# Substitutions in an antibody Fv against a tetratricopeptide repeat protein

The binder covers a broad, mostly helical surface of a tetratricopeptide repeat protein from the bacterial candidate phyla. The light chain (LC) lies along target residues Gln21 to Glu32 and over Val55 and Leu59. The heavy chain (HC) reaches target Phe31, Met62 and Tyr107, along with the loop and helix running from Pro129 to Met137.

Target: MGLVFLLLLATLACSQKKSAQDYFNEGAKCFEKGEFDRAIEFYNKGIAQAPGSAVGYNLLGMAYRFKFNQSGKKEWRDKEIESFKKSIELEPDFVPALVNLGATFYYSGDKKKAASYFKHALEVMPNHPEAEQLKKMIVEGSEE

Starting Fv: VH: EVQLVQSGAEVKKPGESLKISCKGSGYIFTGQSIHWVRQAPGQRLEWMGSIFFELDVEAYNQKFKDRFVFSLDTSVSTAYLQISSLKAEDTAVYYCARLFNFAFVYWGQGTTVTVSS VL: DIQMTQSPSSVSASVGDRVTITCSASQGGKYVYNWYQQKPGKAPKLLIYHASILKSGVPSRFSGSGSGTDFTLTISSLQPEDFATYYCQYYTSNGDTFGGGTKLEIK

Folding the sequences together gives this model.
């Protein structure tokens, strides 16, 4: 005999959505463990809920950088650059993204373009704790 | 996982010198910079400066530029803090830390330095 | 020069209380604020970076918020293990990068 038709209201199941902050935190946990594909997945979910987050795009760019470091594939480098550029587009004076994108160009061999981003970072934050190394990199880009 | 292991506690007299080591191991997520942070008894944390591996560039907080020297030995993944002409006011705990994307994510356990007559 | 003010310098609270610590800079910018916890005799531990990103392993009762010149660290339900000194971090022209600290005492 079928006794029970007390159907659970499974409709309440996953109604509690994670916030953008929750996704960024989950992504950061994955990133810290070297699980960069999962970090990227979570960061993209966070960005989908908070598309104006310069911090989110900077986190995403860092994850793509580590994917590139693992494989050397140009596709990851392109996504890294795109992510940092989007972060800067959202917040033009966001020093972390300026320094990150500058570093990407510097280590990719475009020291002149790197110098432009480093100069911008130092205009916003002349007391940057790594200012002396950035100044040296700027000089190198001027001499190309 | 990144670890920073510092040399042991030091008891010194004024005028002496010392050299603190900070040996790194494990994965490094980004940049190769090591930062030094001082904490005198009962006081706040003070950033002393940094050294950057790739360019061998040192930057000092203006307060610490005279008697404090940072150095590296990359062959053994070790950073050093040398303090010369020790003064009683140098009594503190000295930490090394790695900066990753503007945050000190990894810290050494600290080296306690006591300078007294 | 950018000046940093961390307040309060100390706070005494009960288990279960909500605690808020503030860090303010004299000038705004797109600087990154970080929060550290330090227990007696231990190295500082990163809690929050980029104003709001929770470091892995840090309990979810910790949160950070704010922008511009004003940033907060909140503990939503204080636990006995949260007894510590808390530092914000902000970069200044003279190399000072840490606030003065907030000593949180339970009870």
């Amino acid at each position: 005999m079928g006794l029970v038709f007390l159907l659970l209201l499974a409709t309440l199941a996953c109604s509690q959505k994670k916030s953008a902050q929750d996704y960024f935190n989950e992504g950061a946990k994955c990133f810290e463990k070297g699980e960069f594909d999962r970090a990227i997945e979570f960061y993209n979910k966070g960005i989908a809920q908070a598309p104006g987050s310069a911090v989110g795009y900077n986190l995403l760019g860092m994850a793509y950088r580590f994917k590139f470091n693992q494989s050397g594939k140009k596709e990851w480098r392109d996504k890294e650059i795109e992510s940092f550029k989007k972060s800067i587009e959202l917040e033009p004076d966001f020093v972390p993204a300026l320094v990150n994108l500058g570093a990407t160009f510097y280590y990719s061999g475009d020291k002149k373009k790197a110098a432009s981003y480093f100069k911008h970072a130092l205009e916003v934050m002349p007391n940057h704790p790594e200012a002396e190394q950035l100044k040296k990199m700027i000089v190198e880009g001027s001499e190309e | 996982e990144v670890q920073l292991v510092q040399s042991g506690a030091e008891v010194k007299k004024p005028g002496e010198s010392l050299k603190i080591s900070c040996k790194g191991s494990g994965y490094i997520f980004t940049g190769q910079s090591i930062h030094w942070v001082r904490q005198a008894p009962g006081q706040r944390l003070e950033w002393m400066g940094s050294i950057f591996f790739e360019l061998d560039v040192e930057a000092y907080n203006q307060k610490f530029k005279d008697r404090f020297v940072f150095s590296l030995d990359t062959s053994v993944s070790t950073a050093y803090l040398q303090i010369s002409s020790l003064k009683a006011e140098d009594t503190a705990v000295y930490y090394c830390a790695r900066l990753f994307n503007f945050a000190f994510v990894y810290w050494g356990q600290g080296t306690t330095v006591t300078v007294s007559s | 020069d950018i000046q940093m003010t961390q307040s309060p310098s100390s706070v005494s609270a009960s288990v279960g209380d909500r605690v808020t610590i503030t860090c303010s800079a004299s000038q705004g910018g797109k600087y990154v604020y970080n929060w550290y916890q330090q227990k007696p005799g231990k190295a500082p531990k990163l809690l929050i970076y980029h104003a709001s990103i929770l470091k892995s392993g840090v309990p979810s009762r910790f949160s950070g918020s704010g922008s511009g010149t004003d940033f907060t660290l909140t503990i939503s339900s204080l636990q006995p293990e949260d007894f510590a000194t808390y530092y914000c971090q902000y970069y200044t022209s003279n190399g000072d990068t840490f606030g003065g600290g907030t000593k949180l005492e339970i009870k």

Numbering is sequential along each chain. Every structure and effect on binding described here is computed, not measured. Each mutant is built on and compared with the incumbent, the best design so far.

## 1. HC Asn101→Asp

It seems that HC Asn101→Asp is favorable to predicted binding. In CDR-H3, the asparagine only grazes target Asn58, Met62 and Asn100, whereas the aspartate hydrogen-bonds to both target asparagines. A carboxylate is a strong acceptor for their amide groups, which probably explains the gain. This mutant becomes the incumbent.

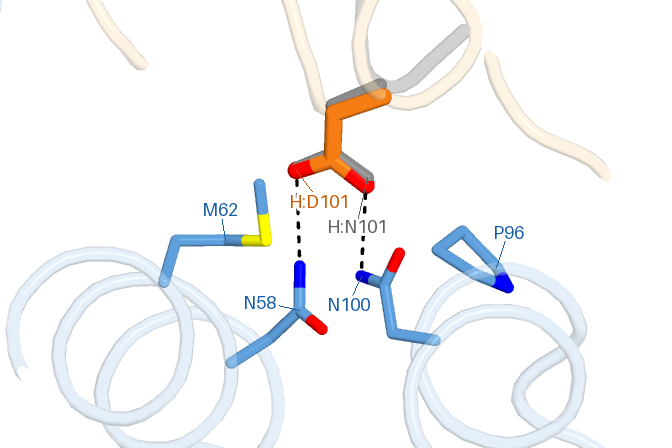
HC Asn101→Asp beside target Asn58, Met62, Pro96 and Asn100, with the old side chain gray, the new one orange and target residues blue. Only one of the repeated predictions is pictured each time, with dashes for its possible hydrogen bonds; some don't hold up in repeat predictions, and the text doesn't count them.

## 2. HC Thr30→Asp / LC Val32→Thr

Model output for HC Thr30→Asp / LC Val32→Thr: improved binding. HC position 30, in CDR-H1, makes no lasting target contact as either residue, and LC Thr32 in CDR-L1 adds only a light touch on target Phe94 and Pro96. The contacts do not explain the gain. Both substitutions are carried forward.

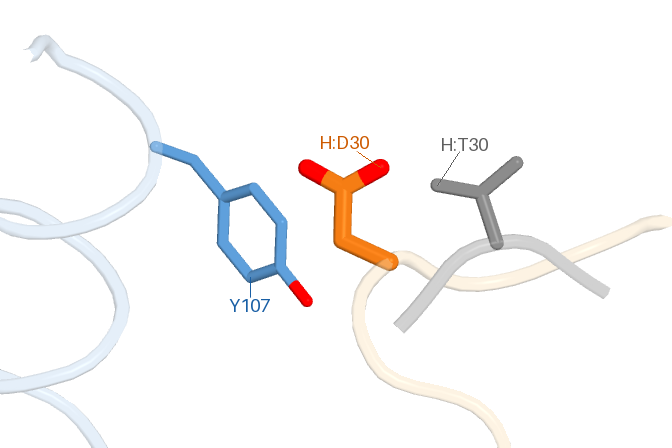
HC Thr30→Asp, shown with target Tyr107.

## 3. HC Phe52→His / LC Ser93→Val

Predicted affinity following HC Phe52→His / LC Ser93→Val turns out lower. In CDR-H2, Phe52 rests on target Gln133 and Met137, but the smaller, more polar histidine keeps only Gln133. Nearby HC Glu54 also stops packing against target Tyr107. LC position 93 skims target Asn127 either way, so lost CDR-H2 packing is the likelier cause. The incumbent stays.

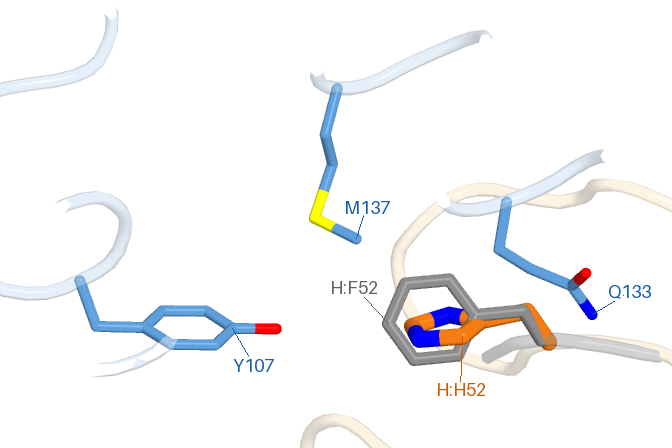
HC Phe52→His with target Tyr107, Gln133 and Met137.

## 4. HC Phe52→Thr / HC Val57→Lys / LC His50→Ile

Taken together, HC Phe52→Thr / HC Val57→Lys / LC His50→Ile appear to disfavor modelled binding strongly. HC Thr52 loses target Met137. HC Lys57 gives up the valine's packing on target Glu132, Gln133 and Lys136, merely brushing the like-charged Lys136. LC Ile50 holds target Val55 but loses Pro96. All three sites shed contacts, so none can be singled out, and the mutant is dropped.

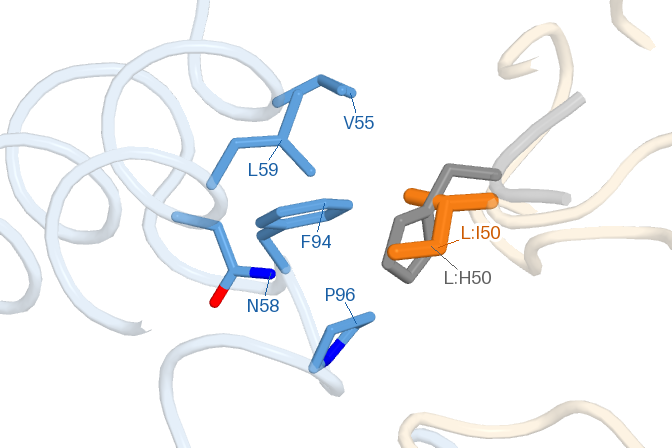
LC His50→Ile with target Val55, Asn58, Leu59, Phe94 and Pro96.

## 5. HC Leu55→Asp / LC Ile53→Val

HC Leu55→Asp / LC Ile53→Val appears detrimental to computed binding. HC Asp55 trades packing on target Met137 for a hydrogen bond to Gln133 and a salt bridge to Lys136. LC Val53, one carbon shorter than isoleucine, loosens its hold on target Val55 and Leu59. The new polar bonds, which compete with water, may not repay the lost hydrophobic contact. Neither substitution is kept.

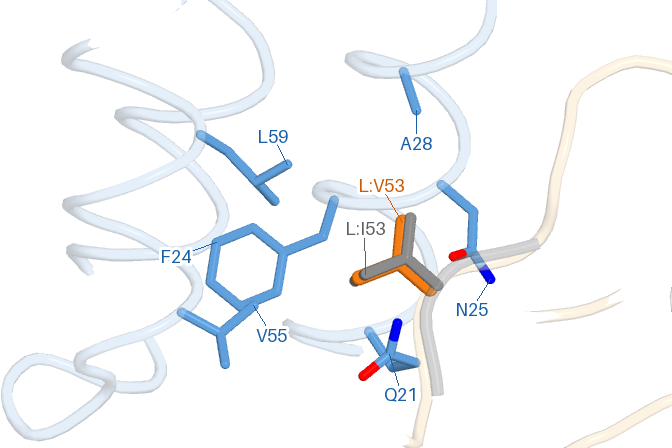
LC Ile53→Val with target Gln21, Phe24, Asn25, Ala28, Val55 and Leu59.

## 6. HC Ser33→Leu

Due to HC Ser33→Leu, the modelled interaction is severely undermined. The CDR-H1 serine hydrogen-bonds to target Glu130, while leucine only presses against Glu130 and Gln133. HC His35 picks up a hydrogen bond to Glu130, but a bulky nonpolar group may still sit poorly against these polar side chains. Serine stays.

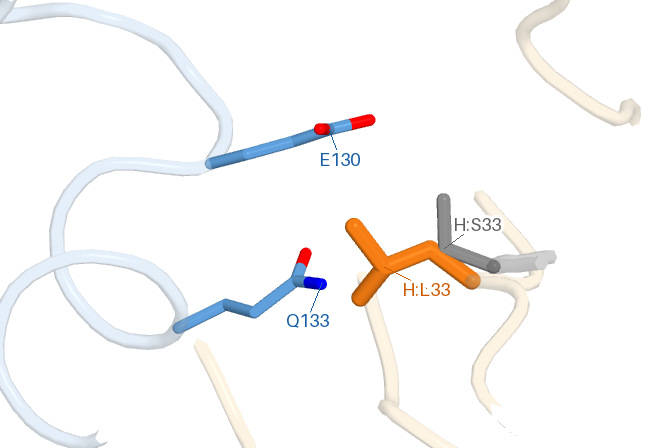
HC Ser33→Leu with target Glu130 and Gln133.

## 7. HC Phe100→Leu / LC Thr32→Trp

It seems that HC Phe100→Leu / LC Thr32→Trp, placed in the incumbent, is highly unfavorable to predicted binding. HC Phe100 sits against a hydrophobic patch of target Phe31, Met62 and Phe66, with which leucine makes no stable contact. LC Trp32 gains packing on target Val55, Phe94 and Pro96. Either the vacated patch or the tryptophan's bulk could be responsible, and the pair is discarded.

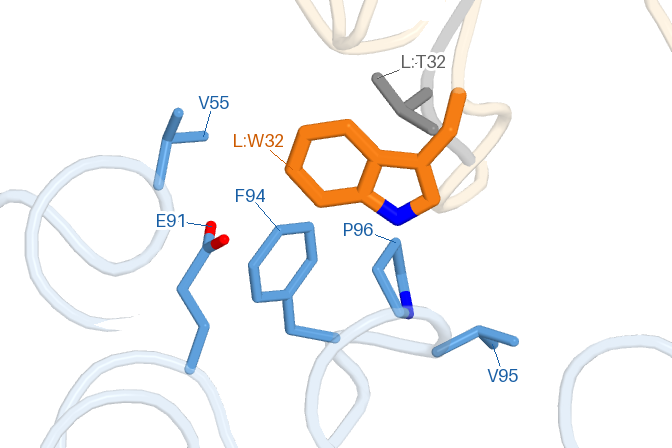
LC Thr32→Trp with target Val55, Glu91, Phe94, Val95 and Pro96.

## 8. HC Ser33→Val / HC Leu55→Phe / LC Tyr91→Trp

Model output for HC Ser33→Val / HC Leu55→Phe / LC Tyr91→Trp: impaired binding. HC Val33 replaces the serine's hydrogen bond with packing on target Glu130 and Gln133. HC Phe55 lies on target Lys136 instead of Met137. LC Trp91 covers target Met125 and Pro129 just as tyrosine does, which tentatively points to the HC substitutions. The incumbent stands.

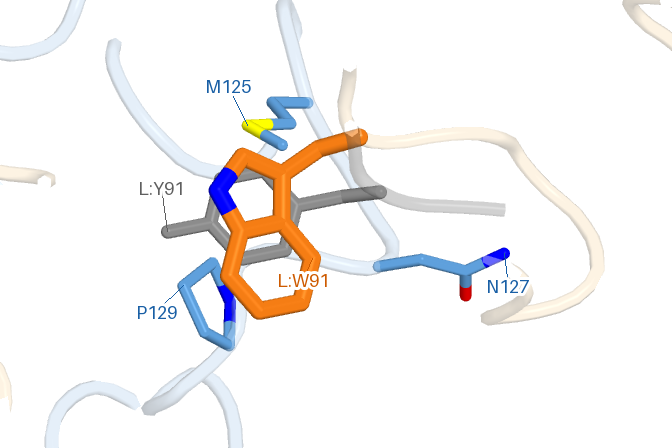
LC Tyr91→Trp with target Met125, Asn127 and Pro129.

## 9. HC Leu99→Tyr / HC Phe102→Gly / LC Asn94→Ser

Predicted affinity following HC Leu99→Tyr / HC Phe102→Gly / LC Asn94→Ser turns out higher. HC Tyr99 spreads across target His128, Pro129 and Glu130, where leucine meets only Glu130. HC Gly102 surrenders the phenylalanine's contacts with target Val95, Pro96, Met125 and His128. LC position 94 stays clear of the target, while LC Thr92 gains a backbone hydrogen bond to target Asn127.

Removing one ring may let the other settle against the target loop, though these effects cannot be separated. All three substitutions enter the incumbent.

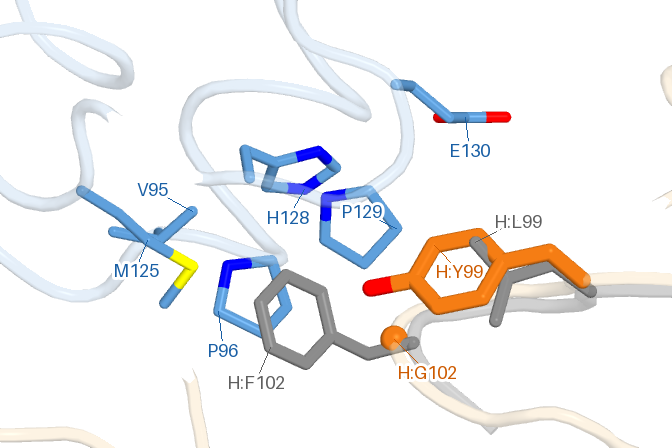
HC Leu99→Tyr / HC Phe102→Gly with target Val95, Pro96, Met125, His128, Pro129 and Glu130.

## 10. HC Ser33→Leu

Taken on its own in the new incumbent, HC Ser33→Leu appears to disfavor computed binding. Serine now only grazes target Glu130 and Gln133, and leucine again packs on both. The penalty is milder than in mutant 6, perhaps because there is no serine hydrogen bond left to lose. Serine is retained.

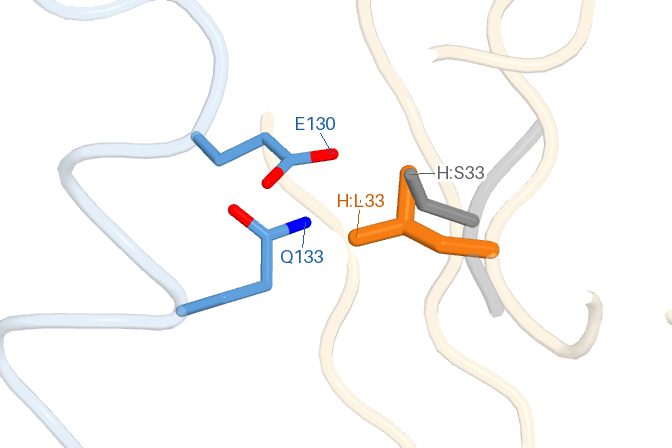
HC Ser33→Leu in the updated incumbent, with target Glu130 and Gln133.

## 11. LC Tyr33→Phe

LC Tyr33→Phe appears inconsequential for predicted binding. Neither ring makes lasting contact with the target, so the hydroxyl seems dispensable. Neighboring LC Lys30 and Tyr31 gain packing on target Val124 without evident benefit. The incumbent is unchanged.

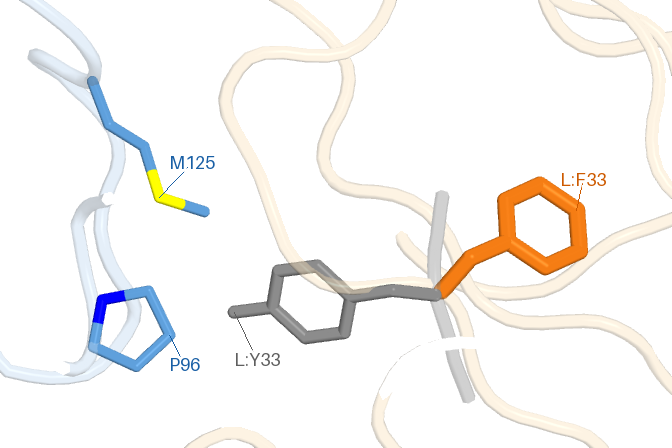
LC Tyr33→Phe, shown with target Pro96 and Met125.

## 12. HC Phe100→Leu / LC His50→Phe / LC Ser93→Asp

Due to HC Phe100→Leu / LC His50→Phe / LC Ser93→Asp, the modelled interaction is undermined. LC Phe50 adds target Leu59 to the histidine's contacts, and LC Asp93 makes a backbone hydrogen bond to target Asn127. HC Leu100, however, again leaves target Phe31, Met62 and Phe66. That loss, shared with mutant 7, plausibly outweighs the additions. Nothing is carried forward.

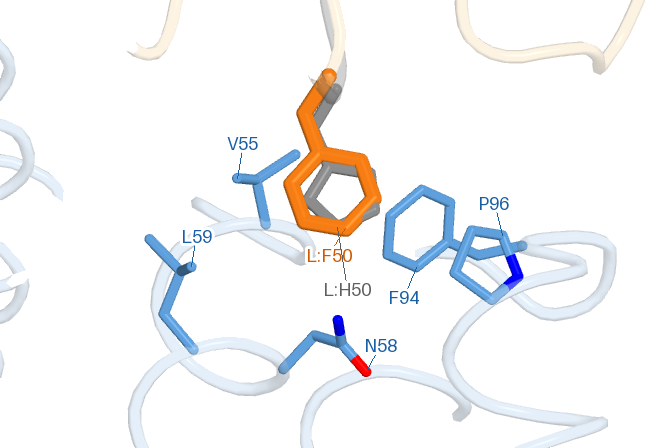
LC His50→Phe with target Val55, Asn58, Leu59, Phe94 and Pro96.

## 13. HC Ser50→His / HC Phe100→Asp

It seems that HC Ser50→His / HC Phe100→Asp makes little difference to predicted binding. HC Asp100 also abandons the hydrophobic patch. Meanwhile HC His50 hydrogen-bonds to the backbone of target Pro129, which serine scarcely reaches, and packs on Glu130. HC His35 gains a hydrogen bond to Glu130 too. These gains may offset the missing ring, so Phe100 is not indispensable. The incumbent stays.

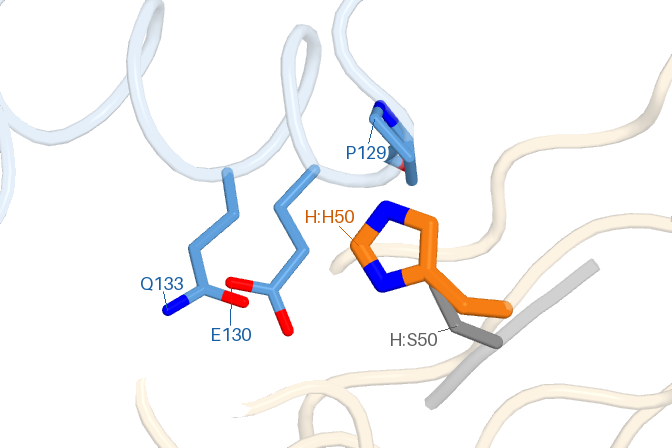
HC Ser50→His with target Pro129, Glu130 and Gln133.

## 14. HC Gln32→Asp / HC Ser33→Leu / LC Thr92→Asn

Model output for HC Gln32→Asp / HC Ser33→Leu / LC Thr92→Asn: essentially unaltered binding. HC position 32 remains off the target, HC Leu33 packs on target Glu130 and Gln133, and LC Asn92 loses the backbone hydrogen bond to target Asn127. The contacts do not reveal why leucine is tolerated here, but its cost evidently depends on context. The mutant is not adopted.

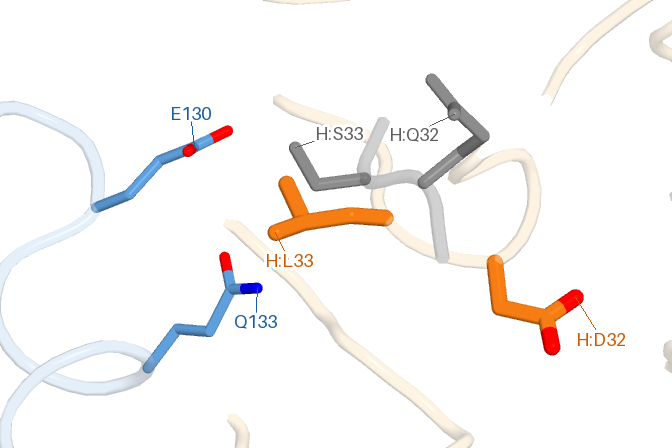
HC Gln32→Asp / HC Ser33→Leu with target Glu130 and Gln133.

## The final design and what the target wants

Mutant 9 is the best overall, with a confidently modelled interface and far better predicted binding than the start. It carries HC Thr30→Asp / Leu99→Tyr / Asn101→Asp / Phe102→Gly and LC Val32→Thr / Asn94→Ser.

Final Fv: VH: EVQLVQSGAEVKKPGESLKISCKGSGYIFDGQSIHWVRQAPGQRLEWMGSIFFELDVEAYNQKFKDRFVFSLDTSVSTAYLQISSLKAEDTAVYYCARYFDGAFVYWGQGTTVTVSS VL: DIQMTQSPSSVSASVGDRVTITCSASQGGKYTYNWYQQKPGKAPKLLIYHASILKSGVPSRFSGSGSGTDFTLTISSLQPEDFATYYCQYYTSSGDTFGGGTKLEIK

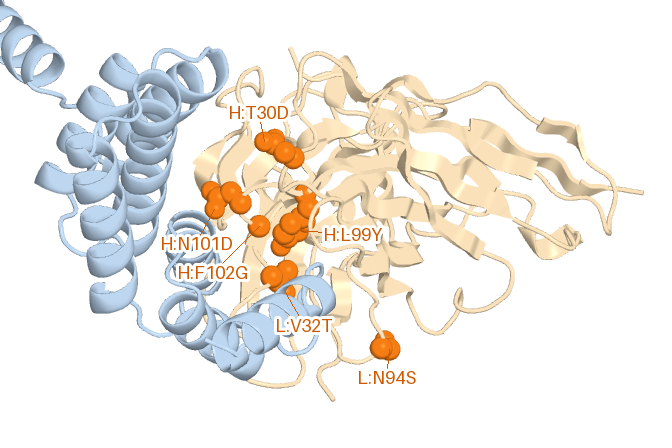
The final complex, with the target pale blue, the binder pale orange and side chains that differ from the start as orange spheres.

In CDR-H3, the predictions favor a carboxylate at HC 101 for target Asn58 and Asn100, the only gain traced to a single substitution. They also favor tyrosine at HC 99 against target His128 to Glu130, tested only alongside HC Gly102 and LC Ser94. Phenylalanine suits HC 100, where it covers target Phe31, Met62 and Phe66.

Elsewhere, mutants with several substitutions suggest keeping hydrophobic HC Phe52, Leu55 and Val57 along the target helix from Glu132 to Met137, and LC Ile53 over target Val55 and Leu59. LC Ser52, Leu54, Lys55 and Ser56 supply polar contacts to target Gln21, Asn25 and Glu32, though none is varied.

The predictions generally disfavor replacing the small, polar HC Ser33 with a nonpolar residue, exchanging CDR-H2 packing for polar groups, or removing HC Phe100 without compensation. Extra contacts alone do not ensure better predicted binding.